# Tuning a minibinder against a MerR-type helix-turn-helix protein

The target is an HTH MerR-type domain-containing protein, or possibly one domain of it. The site considered here is mostly helical and mixes charged and polar side chains with tyrosines and aliphatic residues.

Target sequence: MLSIGTLARRTRTKVQTIRYYEQIGLMPEPGRTAGGQRRYGDAELGRLAFIRHARELGFSLGAIRELLHLSDTPERSCAEVDAVAQRQLREVEARIDRLQALRVELQRMISECSADRVAHCRILEVLRDHDECLADHDGPRV

Starting minibinder, 65 residues: SSPLARRLTREFKSAMRDLYASPDGVDLDGDSHPVWQRAMRLNRELVAEVGRDRASAVRAEIIPQ

In silico complex, binder last:
Amino acid sequence: MLSIGTLARRTRTKVQTIRYYEQIGLMPEPGRTAGGQRRYGDAELGRLAFIRHARELGFSLGAIRELLHLSDTPERSCAEVDAVAQRQLREVEARIDRLQALRVELQRMISECSADRVAHCRILEVLRDHDECLADHDGPRV
Amino acid sequence: SSPLARRLTREFKSAMRDLYASPDGVDLDGDSHPVWQRAMRLNRELVAEVGRDRASAVRAEIIPQ
Repeated sequence: MLSIGTLARRTRTKVQTIRYYEQIGLMPEPGRTAGGQRRYGDAELGRLAFIRHARELGFSLGAIRELLHLSDTPERSCAEVDAVAQRQLREVEARIDRLQALRVELQRMISECSADRVAHCRILEVLRDHDECLADHDGPRV
Repeated sequence: SSPLARRLTREFKSAMRDLYASPDGVDLDGDSHPVWQRAMRLNRELVAEVGRDRASAVRAEIIPQ
């Protein structure tokens, strides 16, 4: 049985995050010692490692909740898991498209910059004009 | 989004940043810790105001990878 500190170190996950996952139901309530300290077994280690890996792949917490729920009900069809993965693939493809659009825009701004001085730099002019639009725009994210 | 939703979002993000700034193992083993209590209260209020899916998106912005 592992302490929360050992679990955190082995999964590269902060203690605060493990406790938060328990509060929101992503992780089950752990067993406790007579002194009230949390104890964890292999099931919790594997579950937290799964959550970490899915986050590294860019799955949202909502998608991770769906995947964990499906995993907890083994009689359910793999088609539902495939549906979650398909939604993630579409998200990744949209992100790629947004990054490609950013690349084109940066290339255009660089090609239009002819000034020797910062005061006349076309790149800075475009960025100043886009401040409010960038707050509301589905711009590329890295 | 409503003015209340925007305020709750800002306050929740602040509370979560304070939670992650707290030292590991100090006071976070107990459910009564004020930093923990504030974060959990604001999480519940945010969920009540914007729903679970929208609150989950806010949480994802601030929980470290």

Every structure and binding effect described here is predicted by computer, not measured. Each trial changes the binder and is compared with the parent, the best design so far.

## Trial 1: leucine 19 to serine

The starting design has no reliable pose, so its contacts are unknown. What does a small polar residue in helix 1 do?

Result: Predicted affinity decreases. The variant also lacks a dependable pose, so contacts offer no explanation.

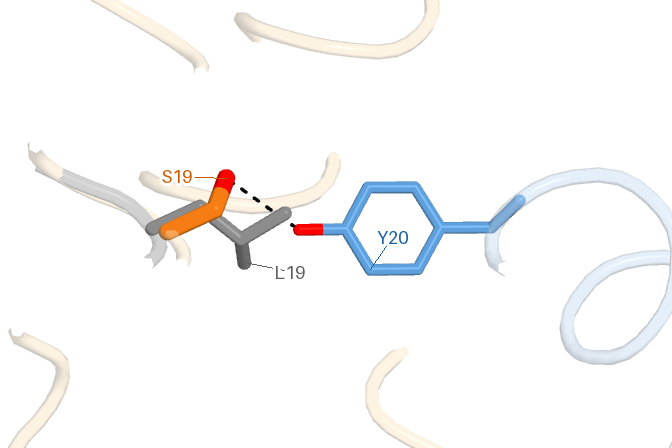
Leucine 19 to serine near target Tyr20, with the parent overlaid on the new pose (old side chain gray, new orange, target blue). Each close-up shows one of several predicted models, with close polar atoms joined by dashes; some don't hold up in repeat predictions, and the text doesn't count them.

## Trial 2: aspartate 31 to tryptophan, proline 64 to aspartate

Neither loop residue has known contacts. How do a large ring and a relocated negative charge fare?

Result: The variant is predicted to bind worse, and its placement remains uncertain.

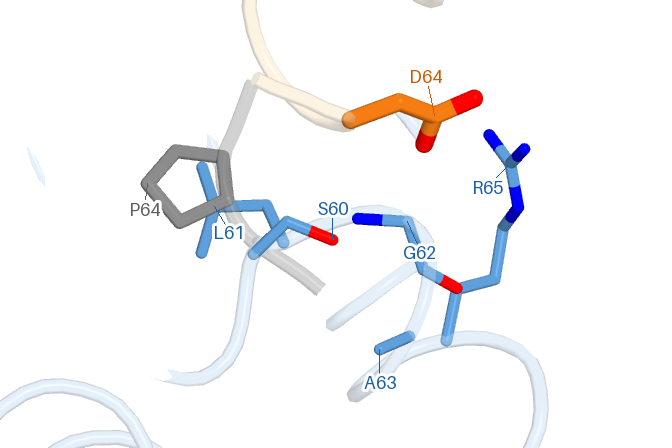
Proline 64 to aspartate near target Leu61, Gly62 and Arg65, with the parent overlaid on the new pose.

## Trial 3: leucine 28 to threonine, tryptophan 36 to leucine

With contacts still unknown, what comes of shrinking these loop and helix 2 side chains?

Result: The pair is inferior by the score, again without a trustworthy pose to interpret.

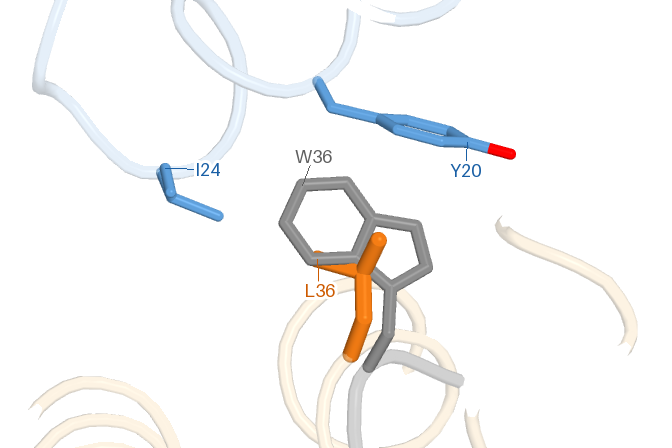
Tryptophan 36 to leucine near target Tyr20 and Ile24, with the parent overlaid on the new pose.

## Trial 4: arginine 52 to leucine, glutamine 65 to valine

These polar residues, in helix 3 and at the chain's end, have no established partners. What if both become hydrophobic?

Result: Predicted affinity increases greatly, and this becomes the parent. A pose emerges in which binder Leu52 grazes target Tyr20, Ile24, Gly62 and Arg65, while Val65 brushes target Thr17 and Arg52. Removing a positive charge near target Arg65 may help, but neither change is tested alone.

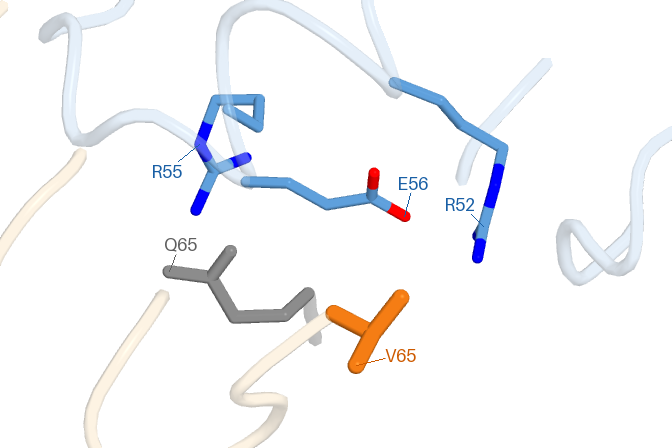
Glutamine 65 to valine beside target Arg52, Arg55 and Glu56.

## Trial 5: tyrosine 20 to leucine, aspartate 24 to tyrosine

Binder Tyr20, in helix 1, rests against target Lys14 and Gln16 and hydrogen-bonds to Thr17. Loop residue Asp24 skims target Val15 and Gln16. What follows from replacing both?

Result: The variant is predicted to bind far worse and has no reliable pose. Leucine cannot make tyrosine's hydrogen bonds, which may contribute.

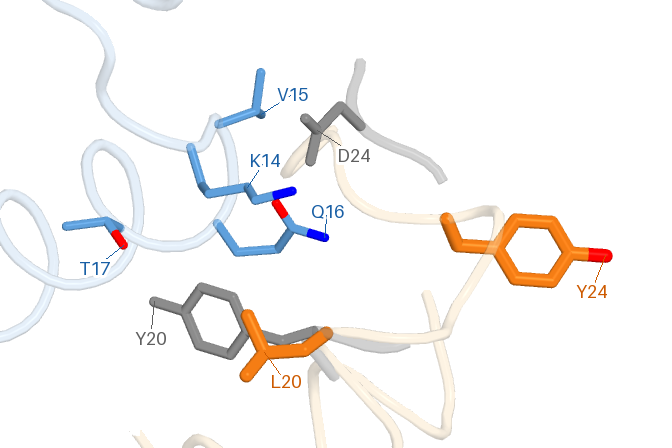
Tyrosine 20 to leucine and aspartate 24 to tyrosine, overlaid on the parent's pose near target Lys14 through Thr17.

## Trial 6: aspartate 53 to phenylalanine, serine 56 to leucine

In helix 3, Asp53 hydrogen-bonds to target Ser60 and the Gly62 backbone, while Ser56 lies against target Leu61. Does hydrophobic bulk suit this patch?

Result: The predicted effect is negative. Phe53 meets target Gly62 and Leu56 reaches target Tyr20 and Leu61. The added packing perhaps fails to repay the lost hydrogen bonds, including one from binder Arg59 to target Thr17.

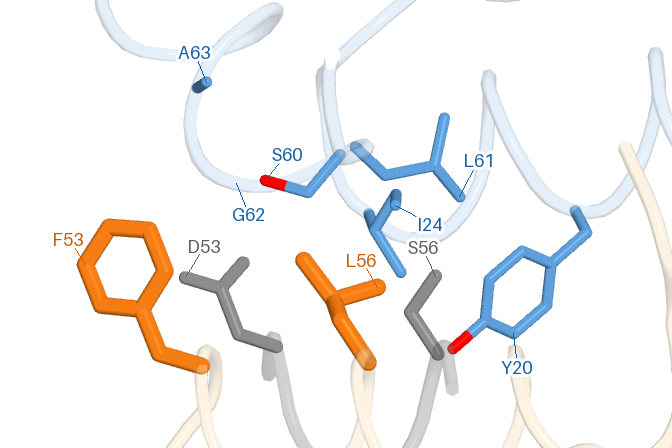
Aspartate 53 to phenylalanine and serine 56 to leucine near target Tyr20, Ser60, Leu61 and Gly62.

## Trial 7: glycine 30 to aspartate, tryptophan 36 to glutamate

Target Arg19 hydrogen-bonds to the binder's loop backbone at Gly30 and lies against binder Trp36. How do two acids fare beside this arginine?

Result: Predicted affinity decreases sharply, and the pose becomes uncertain. Opposite charge apparently cannot replace the ring's packing, glycine's backbone freedom, or both.

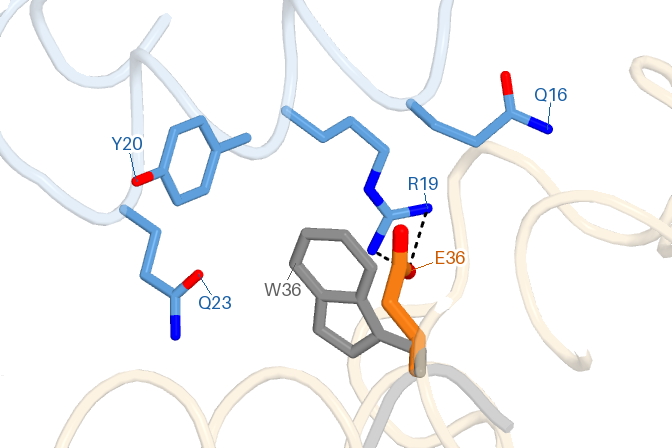
Tryptophan 36 to glutamate near target Arg19, Tyr20 and Gln23.

## Trial 8: serine 22 to histidine, tryptophan 36 to asparagine

The backbone of loop residue Ser22 hydrogen-bonds to target Gln16, and Trp36 leans on target Arg19. What do these polar replacements do?

Result: They are expected to reduce affinity greatly, and no dependable pose remains. Losing tryptophan's broad surface is again a plausible cause, though not an isolated one.

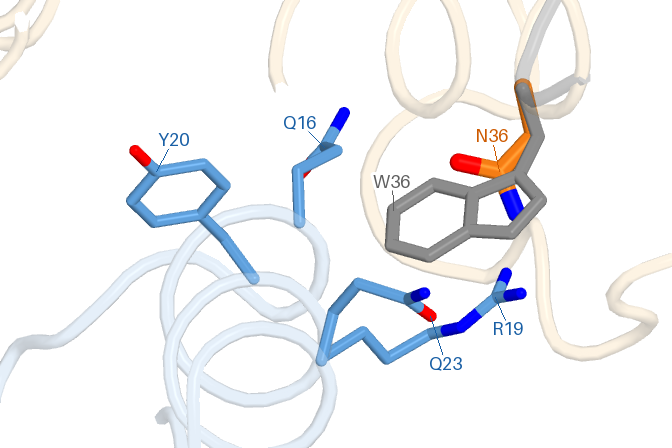
Tryptophan 36 to asparagine, overlaid on the parent's pose near target Arg19 and Gln23.

## Trial 9: serine 22 to leucine

Ser22 holds target Gln16 through its backbone. What happens with a hydrophobic side chain here?

Result: The variant is predicted to bind far better and becomes the parent. Leu22 only grazes target Gln16. Binder Asp29 gains contacts with target Ile4 and Arg38, while Asp31 loses its salt bridge to that arginine, and binder Met40 and Asn43 loosen from target Tyr20. The benefit may come indirectly from a repositioned loop, but the contacts do not settle it.

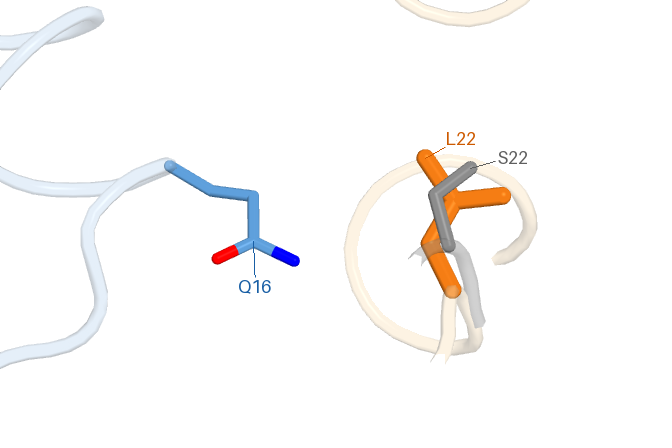
Serine 22 to leucine beside target Gln16.

## Trial 10: proline 64 to tryptophan

In the binder's tail, the Pro64 backbone hydrogen-bonds to target Arg55. Does a large ring matter here?

Result: Predicted affinity is about the same, so the parent stays. Binder Val65 settles against target Thr17, and Trp64 keeps the backbone bond, which probably explains the tolerance.

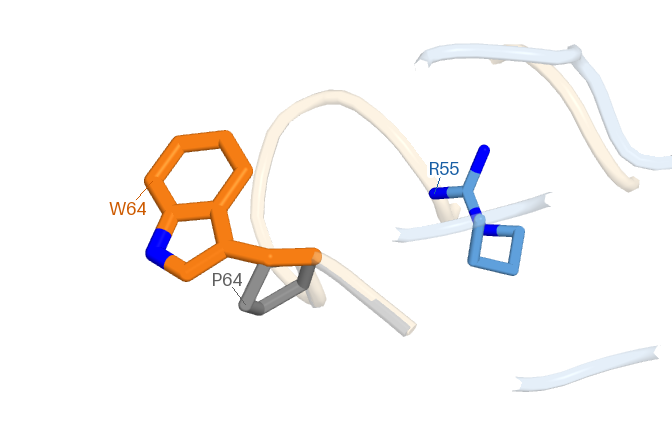
Proline 64 to tryptophan beside target Arg55.

## Trial 11: aspartate 29 to glutamate, tryptophan 36 to glutamate

Loop residue Asp29 touches target Ile4 and holds Arg38 through hydrogen bonds and a salt bridge. Trp36 covers target Arg19 and Gln23. How do two glutamates compare?

Result: They are far inferior by the score. Glu29 forms a salt bridge with target Arg39, and Glu36 with target Arg19, while the tail's bond to target Arg55 disappears. The new charge pairs seem a poor substitute for tryptophan's packing.

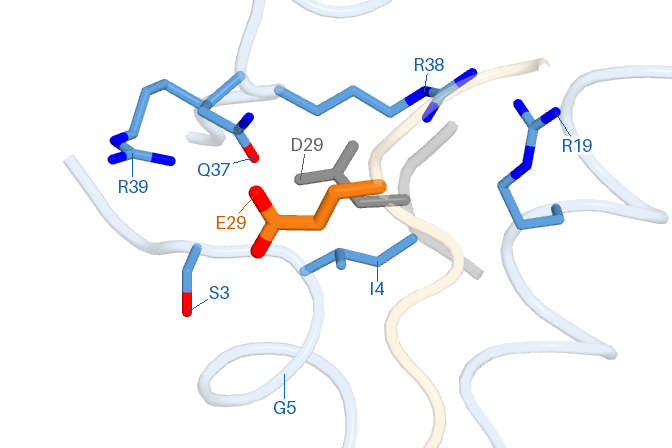
Aspartate 29 to glutamate near target Ile4, Gln37, Arg38 and Arg39.

## Trial 12: tyrosine 20 to asparagine, valine 65 to tyrosine

Binder Tyr20 engages target Lys14, Gln16 and Thr17, whereas Val65 merely brushes target Thr17, Tyr21 and Arg55. What if the tyrosine sits in the tail instead?

Result: The predicted effect is strongly negative. Tyr65 gains contacts with target Lys14, Arg52, Arg55 and Glu56, but Asn20 hardly reaches the target, and helix 3 loses contacts with target Ile24 and Arg65. Those losses likely outweigh the gains.

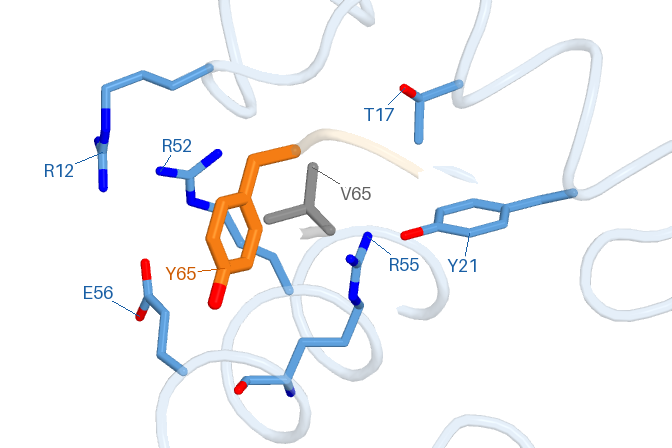
Valine 65 to tyrosine near target Arg52, Arg55 and Glu56.

## Trial 13: leucine 28 to glutamate, aspartate 31 to glutamate

Leu28 rests on target Gln16, and its backbone bonds to target Arg19, the salt-bridge partner of binder Asp31. How does a more acidic loop fare?

Result: Predicted affinity decreases. Both glutamates engage target Arg38, Glu28 touches target Val15, and binder Asp24 loses its salt bridge to target Lys14. The loop appears to shift into a less favorable fit.

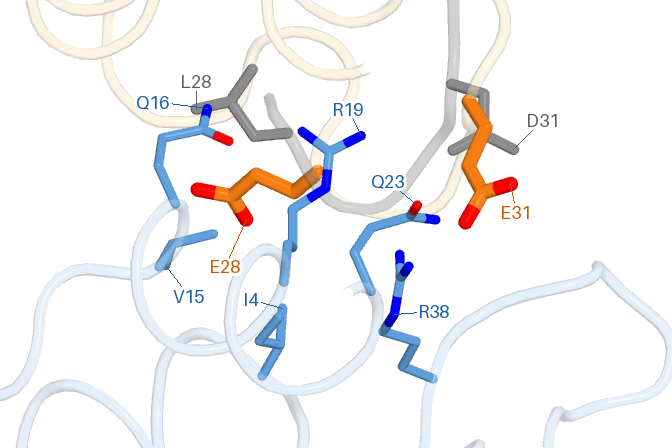
Leucine 28 to glutamate and aspartate 31 to glutamate near target Val15, Arg19 and Arg38.

## Trial 14: tyrosine 20 to phenylalanine

Binder Tyr20 lies against target Lys14 and Gln16 and hydrogen-bonds to Thr17's side chain and backbone. What does removing just its hydroxyl do?

Result: The variant is predicted to bind far worse. Phe20 touches target Gln16 and Thr17 without hydrogen bonds, and helix 3 loses contacts with target Ile24 and Arg65. The hydroxyl probably helps position the whole binder.

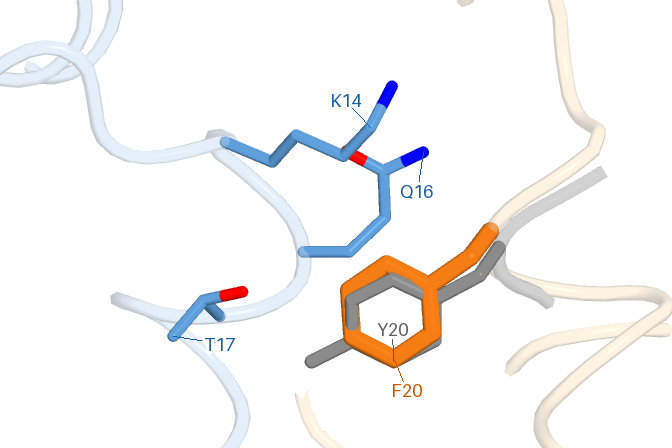
Tyrosine 20 to phenylalanine beside target Lys14, Gln16 and Thr17.

## Trial 15: leucine 19 to methionine, valine 65 to threonine

Leu19 meets target Gln16 through packing and a backbone hydrogen bond, while Val65 makes only glancing contact. Do two conservative changes register?

Result: They are expected to reduce affinity substantially. Met19 keeps the same contacts, and Thr65 has no steady partner. Contacts with target Ile4 and Arg65 vanish elsewhere, but the local picture does not explain so large a drop.

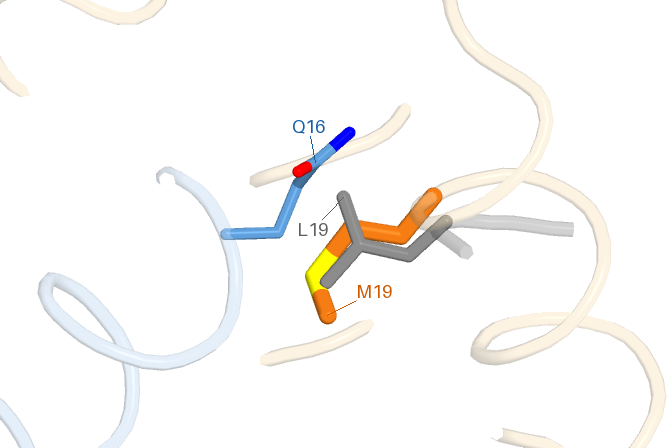
Leucine 19 to methionine beside target Gln16.

## Trial 16: tyrosine 20 to phenylalanine, asparagine 43 to histidine

Binder Tyr20 bonds to target Thr17, while Asn43, in helix 2, skims the target's own Tyr20 and Ile24. How do these changes combine?

Result: Predicted affinity is essentially unchanged, and the parent stays. Phe20 rests on target Lys14, Gln16 and Thr17. His43 packs against and hydrogen-bonds to target Tyr20, while binder Arg59 and Val65 gain bonds to target Thr17. Comparison with trial 14 suggests that histidine offsets the missing hydroxyl.

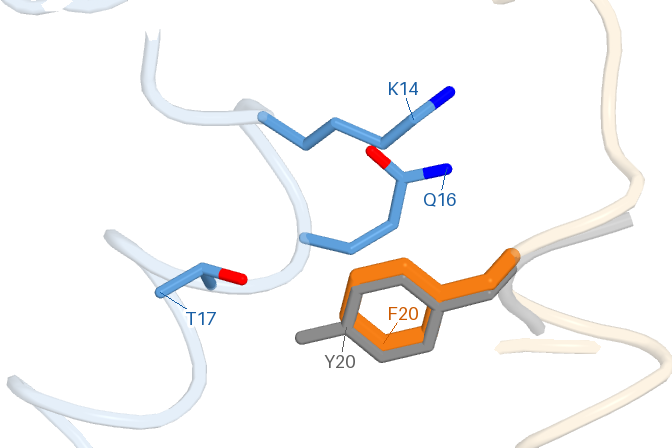
Tyrosine 20 to phenylalanine in the double variant, near target Lys14, Gln16 and Thr17.

## Trial 17: aspartate 24 to glutamate, aspartate 29 to glycine

These loop aspartates form salt bridges with target Lys14 and Arg38, respectively. What if one side chain lengthens and the other disappears?

Result: Predicted affinity decreases steeply. Neither new residue keeps steady target contact, and binder Leu28 loses its backbone bond to target Arg19. Glutamate may fit poorly, or glycine may loosen the loop.

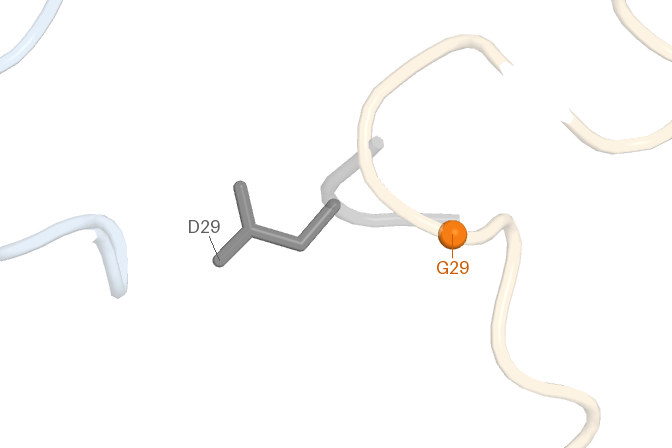
Aspartate 29 to glycine, with the parent overlaid on the new pose and no target residue close enough to draw.

## Trial 18: tyrosine 20 to histidine, methionine 40 to histidine

Binder Tyr20 spans target Lys14, Gln16 and Thr17, and Met40, in helix 2, touches target Gln23. Can histidines fill these roles?

Result: The variant is predicted to bind worse. His40 keeps the packing and adds a backbone bond to target Gln23, but His20 contacts only target Lys14. Its shorter side chain probably cannot reach target Thr17.

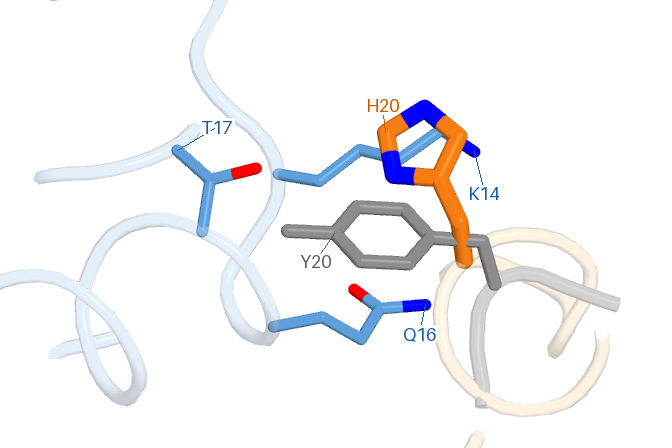
Tyrosine 20 to histidine near target Lys14, Gln16 and Thr17.

## Trial 19: aspartate 29 to serine

Asp29 touches target Ile4 and holds Arg38 with both side chain and backbone. What does a small neutral residue do here?

Result: The predicted effect is about neutral, and the parent stays. Ser29 keeps only the bond from its backbone to target Arg38, suggesting that the salt bridge and packing are dispensable.

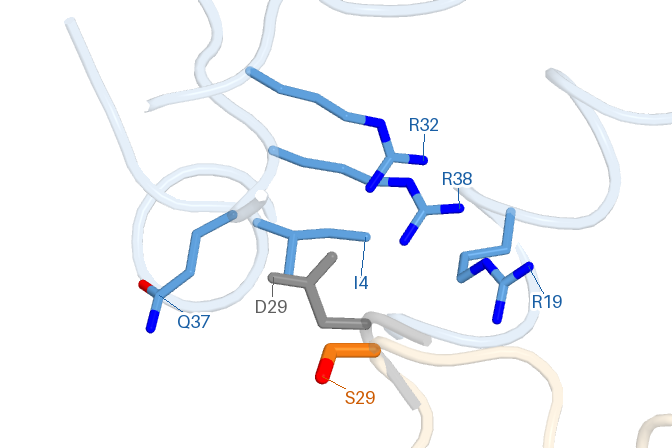
Aspartate 29 to serine near target Ile4, Gln37 and Arg38.

## The best design

The trial 9 variant is best overall, carrying serine 22 to leucine, arginine 52 to leucine and glutamine 65 to valine. It is predicted to bind far better than the start, with a confidently modelled interface.

Final sequence: SSPLARRLTREFKSAMRDLYALPDGVDLDGDSHPVWQRAMRLNRELVAEVGLDRASAVRAEIIPV

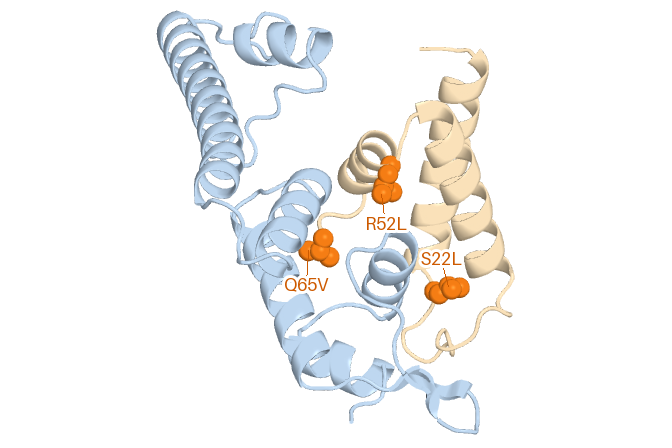
The final complex, with the target pale blue, the binder pale orange and side chains that differ from the start as orange spheres.

## What this target wants from a binder

In helix 1, the predictions favor tyrosine at position 20, with its ring against target Lys14 and Gln16 and its hydroxyl bonded to Thr17. Phenylalanine matches it only alongside binder His43. In helix 2, they favor Trp36 over target Arg19 and Gln23. Every variant lacking it scores worse, although each carries a second change.

In the connecting loop, leucine is strongly preferred to serine at 22 despite little direct contact. The backbone at 28 to 30 bonds to target Arg19 and Arg38, while binder Asp24 and Asp31 pair with target Lys14 and Arg19. Positions 29 and 64 tolerate serine and tryptophan, respectively, with their backbone bonds intact.

In helix 3, the favored arrangement places Leu52, introduced together with Val65, against target Ile24 and Arg65. Binder Asp53 pairs with that arginine, and the small Ser56 sits against target Leu61.

The predictions argue against trading the aromatic anchors for smaller or acidic residues, adding acids simply because target arginines are nearby, and gaining bulk in helix 3 at the cost of hydrogen bonds.